The target was an HTH araC/xylS-type domain-containing protein from Phyllobacteriaceae, or possibly one domain of it: MRLKGDGLLKRIFATIRRRDPPASDRAREVMTRHIFDLTALVLDGFARGGGKRKDKGIAAARLKLIKQDILERLHDPGLHIDAVARRQGVTPRYIQRLFESEGTTFSDFVRGSRLDLAYRLLHERDLVSTTIATIAYDAGFSDISSFNRAFRRRFELTPSEVRARLLAG

The starting binder was a nanobody, numbered sequentially along its chain: QVQLVETGGGLVQPGGSLKLSCAASGSISSFHFVGWYRQAPGKQRELVATMLQSGRTVSEDSVKGRFTISRDNAKNTVYLQMNSLKPEDTAVYYCNARRLPVGRVRYWGQGTQVTVSS

Predicted starting complex, target first:
Amino acid sequence: MRLKGDGLLKRIFATIRRRDPPASDRAREVMTRHIFDLTALVLDGFARGGGKRKDKGIAAARLKLIKQDILERLHDPGLHIDAVARRQGVTPRYIQRLFESEGTTFSDFVRGSRLDLAYRLLHERDLVSTTIATIAYDAGFSDISSFNRAFRRRFELTPSEVRARLLAG
Amino acid sequence: QVQLVETGGGLVQPGGSLKLSCAASGSISSFHFVGWYRQAPGKQRELVATMLQSGRTVSEDSVKGRFTISRDNAKNTVYLQMNSLKPEDTAVYYCNARRLPVGRVRYWGQGTQVTVSS
């Protein structure tokens, strides 16, 4: 399929601005879960996970700060557990244990957050002519092949397919 | 809540220069985009230039080479250096900051008028 220049780009921008919907059911599920996770982080003390939330308040507060540290630095390919541990005044092992209590790892949280950021960058009107490789770098990936594989695994679509489906939407 | 206030607009002759400033009431380092849009009379608001957290910039072709976006995170300020100004650059210039994707948080300034005329 051949794009017809500026008219098509303007239509993509209008569609993204007006609706901004997920490209697929899988992508909707991923973004919805991410929103709930971030909301829970902000609200702190939310009661719905009762037994799991009996962890010490100090641990919950530290994990909240660790996640904020990570989310502010996703663009930096040098984001590493040692650096986060140093900034937060804890050990890397302690960070690993905190993420394990949520059923994940530091590396998986970073990668997932970067993939979610890349997904949203694909929706940005201002970046429509930006290459997929550049989008990946903007989100903090240093290896485009690894990005493409992880992106497809998470969203069940390639980055190009996500962009194309938002155009049709 | 973050408030954005633009300054630096004014009347300038063709070929002249202006530097716009956008002061934020809070940290701009957490925003995925900070940048400038403009709206000429009777036209839709359009992107001028924006900067990502990585420092990479995106600008419209009509201003490439003439306009430069920069930021000072310590002062929570975004700048637009505008050189070689043309009458078609006449517009109200708005500062914008956006945080993705949860909440789709975005803020606009009130705008500053730039007029390029003999």
């Amino acid at each position: 399929m051949r794009l017809k220049g500026d008219g098509l780009l303007k239509r993509i921008f209008a569609t993204i601005r007006r609706r901004d919907p997920p490209a697929s059911d899988r992508a909707r599920e991923v973004m919805t879960r991410h929103i709930f996770d971030l909301t829970a982080l902000v609200l702190d003390g939310f009661a719905r996970g009762g037994g799991k939330r009996k962890d010490k308040g100090i641990a919950a507060a530290r994990l909240k700060l660790i996640k904020q540290d990570i989310l502010e630095r996703l663009h930096d390919p040098g984001l590493h557990i040692d650096a986060v541990a140093r900034r937060q005044g804890v050990t890397p092992r302690y960070i690993q244990r905190l993420f394990e209590s949520e059923g994940t790892t530091f590396s998986d949280f970073v990668r997932g957050s970067r993939l979610d950021l890349a997904y949203r960058l694909l929706h940005e009107r201002d970046l429509v002519s930006t290459t997929i490789a550049t989008i990946a770098y903007d989100a903090g990936f240093s290896d485009i092949s690894s990005f493409n594989r992880a992106f497809r695994r998470r969203f069940e679509l390639t980055p190009s397919e996500v962009r194309a489906r938002l155009l049709a939407g | 809540q973050v408030q954005l206030v633009e300054t630096g607009g004014g009347l300038v002759q063709p070929g002249g220069s202006l530097k716009l400033s956008c002061a934020a009431s809070g940290s701009i380092s957490s925003f995925h985009f900070v940048g400038w849009y403009r709206q000429a009379p009777g036209k839709q608001r359009e992107l001028v230039a924006t900067m990502l957290q990585s420092g990479r910039t995106v600008s419209e072709d009509s201003v490439k080479g003439r306009f430069t976006i920069s930021r000072d995170n310590a002062k929570n300020t975004v700048y637009l250096q505008m050189n070689s100004l043309k009458p078609e650059d006449t517009a109200v210039y708005y500062c914008n900051a956006r945080r993705l994707p949860v909440g789709r948080v975005r803020y606009w300034g009130q705008g500053t008028q730039v007029t390029v005329s003999s």

Every structure and binding outcome here was predicted by computation, and none was measured.

The first candidate carried R56L in the binder's CDR2, and computed binding went down sharply. The arginine had rested against the target's T134 and formed a salt bridge with its D138. With leucine, which cannot pair with a charge, the binder could not be placed reliably. The starting design remained the template, the best so far.

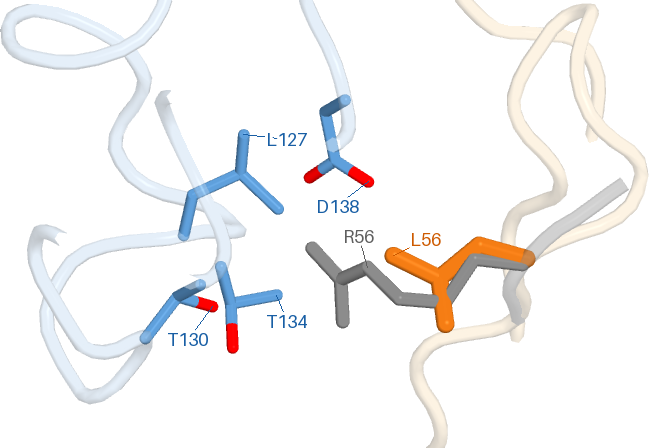
R56L laid onto the earlier pose near target T134 and D138, with the old side chain gray, the new one orange and target residues blue. Dashes in these pictures mark polar contacts in a single prediction; the text follows the consensus of the predictions, so the two can differ.

P101E, in CDR3, made the modelled interaction stronger. Proline and glutamate both only grazed the target's R120, so the contacts did not explain the gain. This candidate became the template.

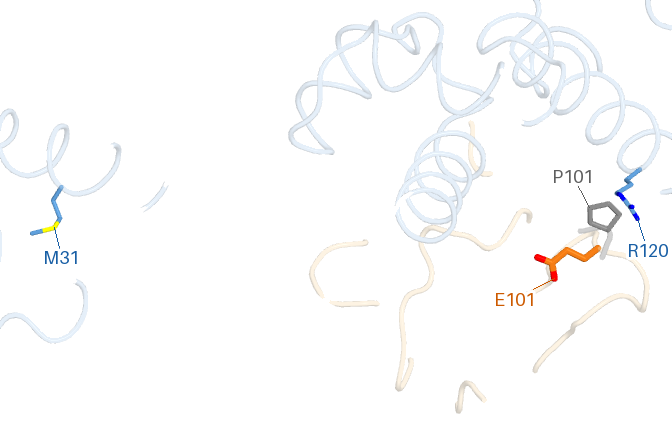
P101E beside target M31 and R120.

With Q53V in CDR2, the nanobody was a much poorer predicted binder. Valine lay against the target's H75 as glutamine had, but the pose moved, and framework Y37 gained packing against the target's D126. Glutamine's reach and polar tip may have mattered here.

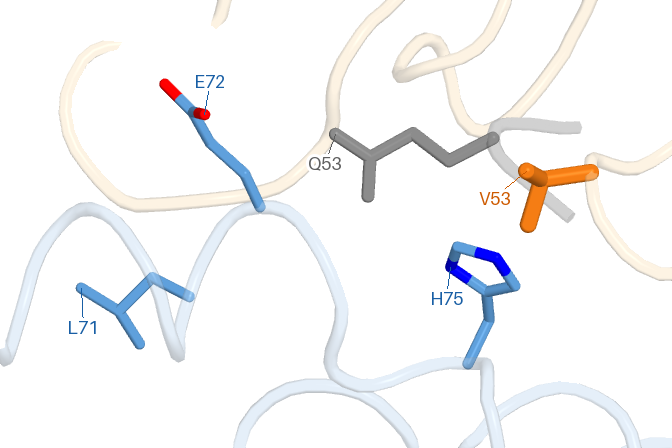
Q53V near target L71, E72 and H75.

The next candidate combined F33W in CDR1 with L100I in CDR3, and computed binding fell a long way. Of phenylalanine's target partners, L121, E124 and L127, tryptophan kept only L127. Isoleucine still met the target's R120 and L121, but lost E124 and a backbone hydrogen bond to R120. The binder shifted, and its S54 engaged the target's D138 while R56 lost that salt bridge. Shape probably mattered as well as hydrophobicity, though neither substitution could be blamed alone.

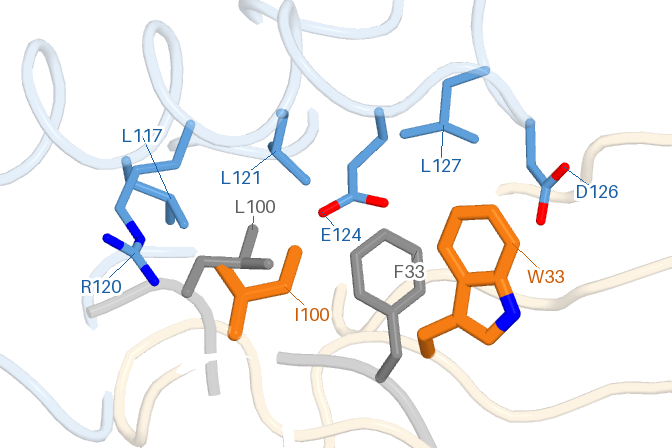
F33W and L100I among target R120, L121, E124 and L127.

E101T, in CDR3, made the modelled interaction much stronger. Where glutamate had hardly reached the target's R120, threonine hydrogen-bonded to the backbone of its L71. The binder's L100 also gained contact with target L117, and its V102 with target L71. A short hydroxyl-bearing side chain apparently let the loop settle against these leucines. Threonine was carried forward in the new template.

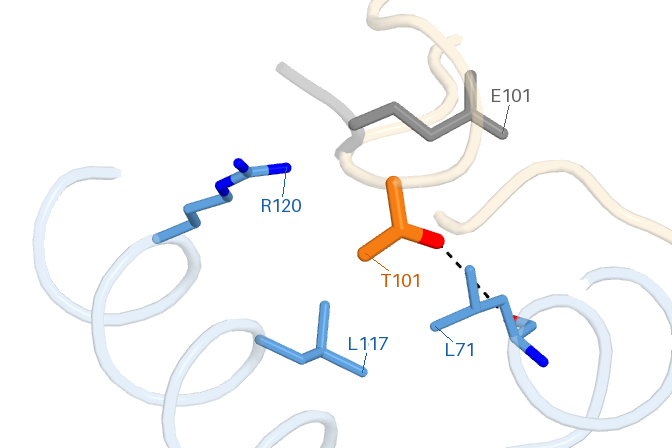
E101T near target L71, L117 and R120, with the old binder laid onto the new pose.

After L52F in CDR2, computed binding went down steeply. Leucine had sat against the target's L127 and D138, and phenylalanine kept D138 but traded L127 for L121. The rigid ring may have fitted this space less well.

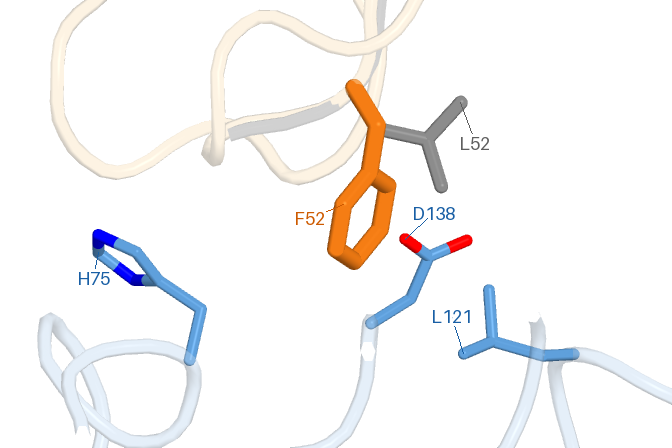
L52F near target L121 and D138, with the old binder laid onto the new pose.

S54F, also in CDR2, gave a poorer predicted binder. Serine had only brushed the target's H75 and D138, whereas phenylalanine lay against its H75 and P77. The added contact brought no benefit, and the contacts left the loss unexplained.

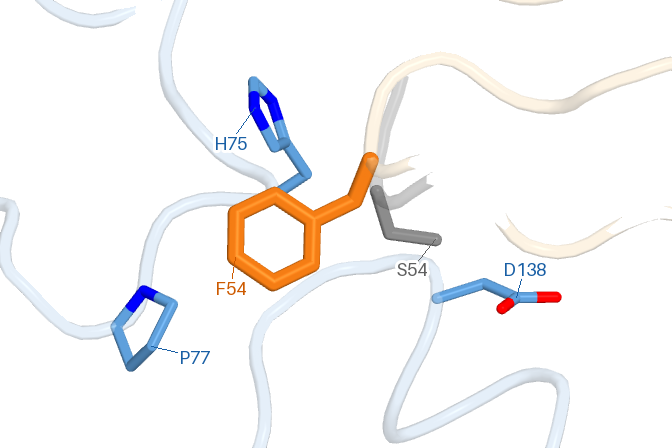
S54F near target H75, P77 and D138.

When S30N in CDR1 was paired with L52W in CDR2, the modelled interaction got much weaker. Asparagine kept serine's contact with the target's E72 and added a hydrogen bond. Tryptophan retained target L127 and D138 and reached T130 and I135, while the binder's R56 pressed closer to D138. These gains did not account for the outcome. Bulk at position 52 was a plausible cause, given L52F, but the two substitutions were not separated.

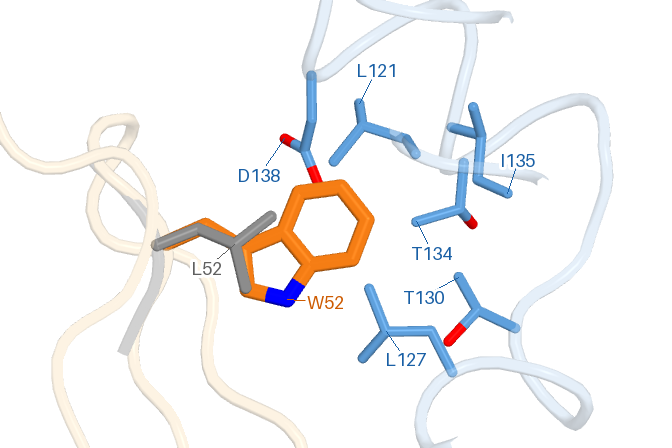
L52W among target L127, T130, I135 and D138.

Two CDR2 substitutions, R56K and V58I, together sent computed binding far down. Lysine stayed against the target's T134 but lost the salt bridge to D138, and isoleucine leaned on target L127, which valine had scarcely met. Elsewhere, binder S54 gained a hydrogen bond to D138 and T101 packed against target L71, while Q53 lost a hydrogen bond to the backbone of target E72. A positive charge at 56 had not preserved the bridge, although V58I may have shared responsibility.

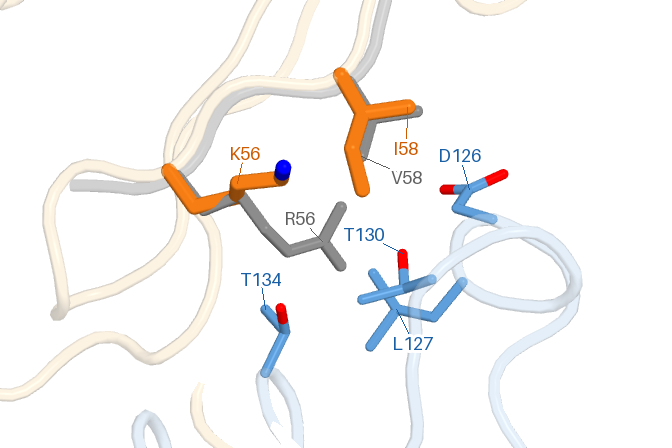
R56K and V58I near target L127 and T134, with the old binder laid onto the new pose.

The candidate with F33N in CDR1 and L52Q in CDR2 was a far poorer predicted binder. Both original side chains had touched the target's L127, with F33 also covering its L121 and E124. The polar replacements yielded no trustworthy arrangement of the complex, possibly because that hydrophobic cover was gone.

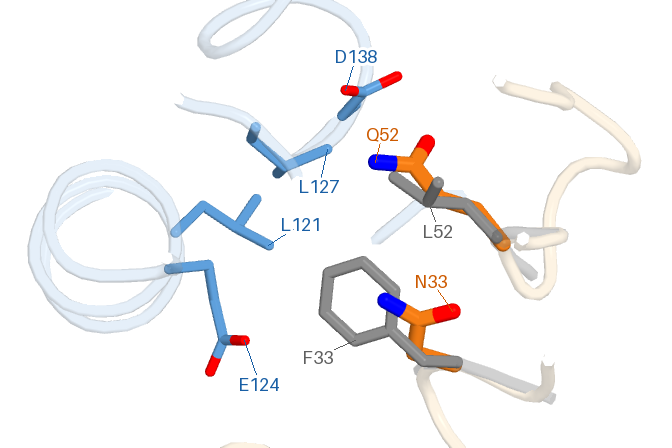
F33N and L52Q laid onto the earlier pose near target L121, E124, L127 and D138.

S30T in CDR1 came with V102Y in CDR3, and computed binding went up. Threonine met the target's E72 just as serine had. Valine had contacted only target L71, while tyrosine spanned L38, Q68 and L71 and hydrogen-bonded to Q68. A ring with a hydroxyl suits such a mixed surface, so tyrosine was the likelier contributor, though it was not tried alone. Both substitutions entered the template.

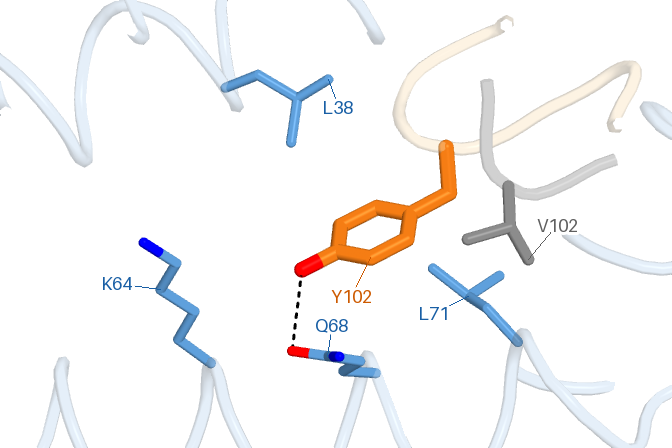
V102Y among target L38, K64, Q68 and L71.

The modelled interaction became far weaker with F33V in CDR1 and S54D in CDR2, and no dependable pose emerged. Valine removed the ring that had covered the target's L121, E124 and L127. Aspartate put a negative charge where serine had been close to the target's acidic D138. Either could have been responsible.

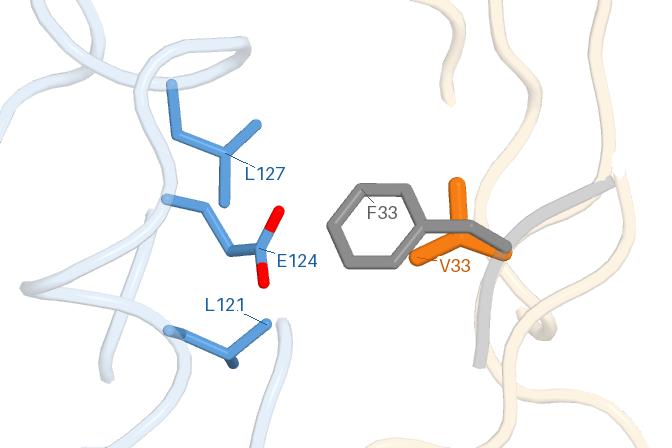
F33V laid onto the earlier pose near target L121, E124 and L127.

R104V, in CDR3, left computed binding about where it was. Arginine had placed a positive charge near the target's R120, and valine removed it, making only faint contact. However, the pose moved and binder L100 lost target L121, perhaps offsetting any relief. The template kept its arginine.

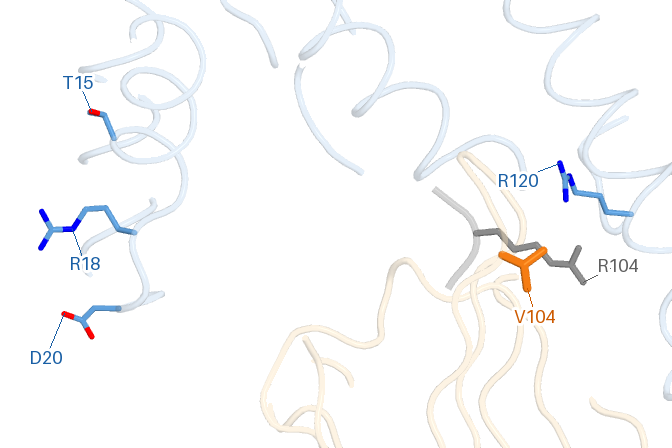
R104V near target R18 and R120.

H32N, in CDR1, made little difference to the modelled interaction. Histidine had lain against the target's L117, but asparagine only skimmed it, and binder T101 lost its own contact with that leucine. These contacts seemed dispensable, and the template stood.

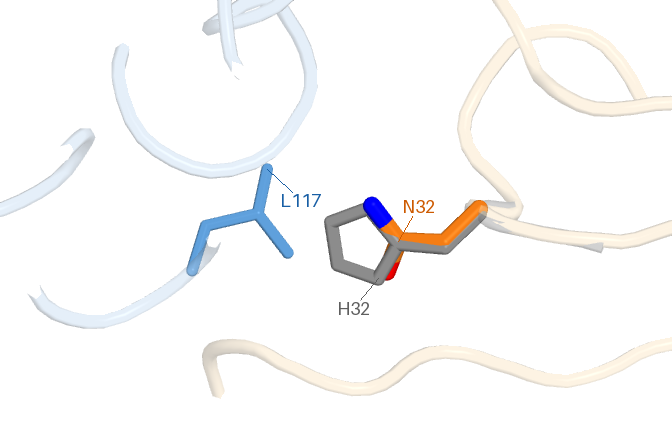
H32N beside target L117, with the old binder laid onto the new pose.

With R56T in CDR2, computed binding went down. Threonine hardly reached the target's T134 and could not form the salt bridge to D138. The binder shifted, its S54 hydrogen-bonded to D138, and its T101 left target L117. Those new bonds may have softened the loss, but apparently did not replace the arginine.

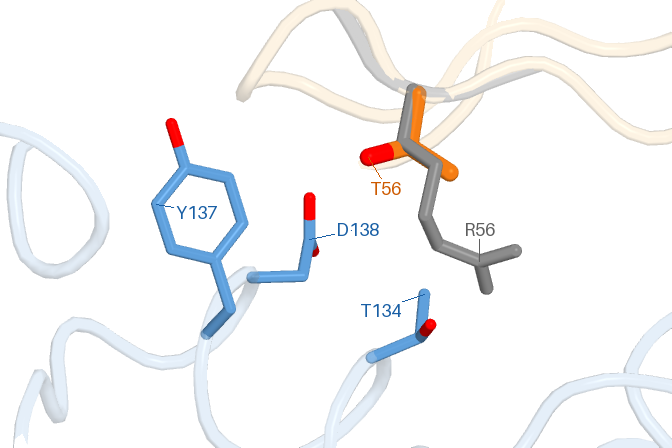
R56T near target T134 and D138, with the old binder laid onto the new pose.

Combining H32N in CDR1 with R98K in CDR3 gave a predicted binder about as good as the template. Asparagine again loosened contact with the target's L117, while lysine kept both of arginine's salt bridges, to target E124 and D126. In the shifted pose, binder Y102 moved its hydrogen bond from target Q68 to E72, and L100 and T101 lost target L121 and L117, respectively. Since H32N alone had been neutral, lysine appeared acceptable at 98. Neither substitution was kept.

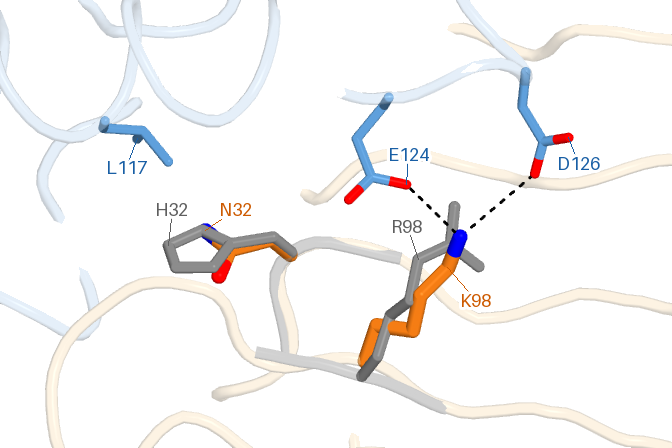
H32N and R98K near target L117, E124 and D126, with the old binder laid onto the new pose.

The best design overall carried S30T, P101T (by way of glutamate) and V102Y. It was a far better predicted binder than the starting design, with a confidently modelled interface: QVQLVETGGGLVQPGGSLKLSCAASGSISTFHFVGWYRQAPGKQRELVATMLQSGRTVSEDSVKGRFTISRDNAKNTVYLQMNSLKPEDTAVYYCNARRLTYGRVRYWGQGTQVTVSS

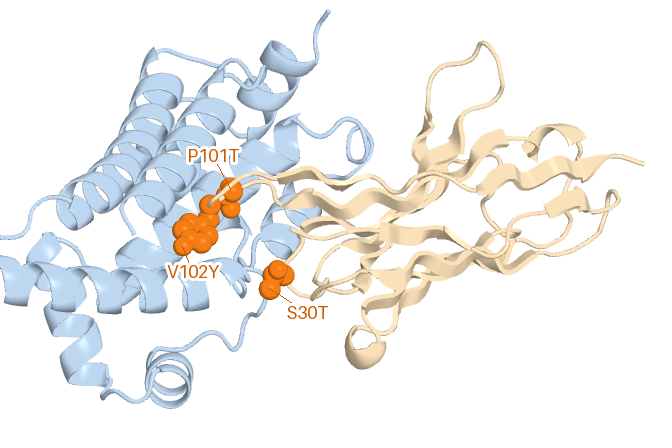
The final complex, with the target pale blue, the binder pale orange and side chains that differ from the start as orange spheres.

For this target, the predictions favored a hydrophobic core in which the binder's F33, L52 and L100 covered the target's L117, L121 and L127. Every candidate that altered one of those three lost predicted binding, though most carried two substitutions. Beside that core, the target's acids called for positive partners: arginine at binder position 56 for D138, and arginine or lysine at 98 for E124 and D126. Framework Y37 and L47 also met D126.

The models further preferred glutamine at 53, hydrogen-bonding to the target's H75 and E72 backbone, and small, polar threonine at 101, which ended up against L117. At 102 they probably favored tyrosine, spanning target L38, Q68 and L71. Binder positions 32 and 104 tolerated the replacements tried. The predictions argued against aromatic bulk at 52 or 54, valine at 53, and any substitution that gave up the salt bridge to D138.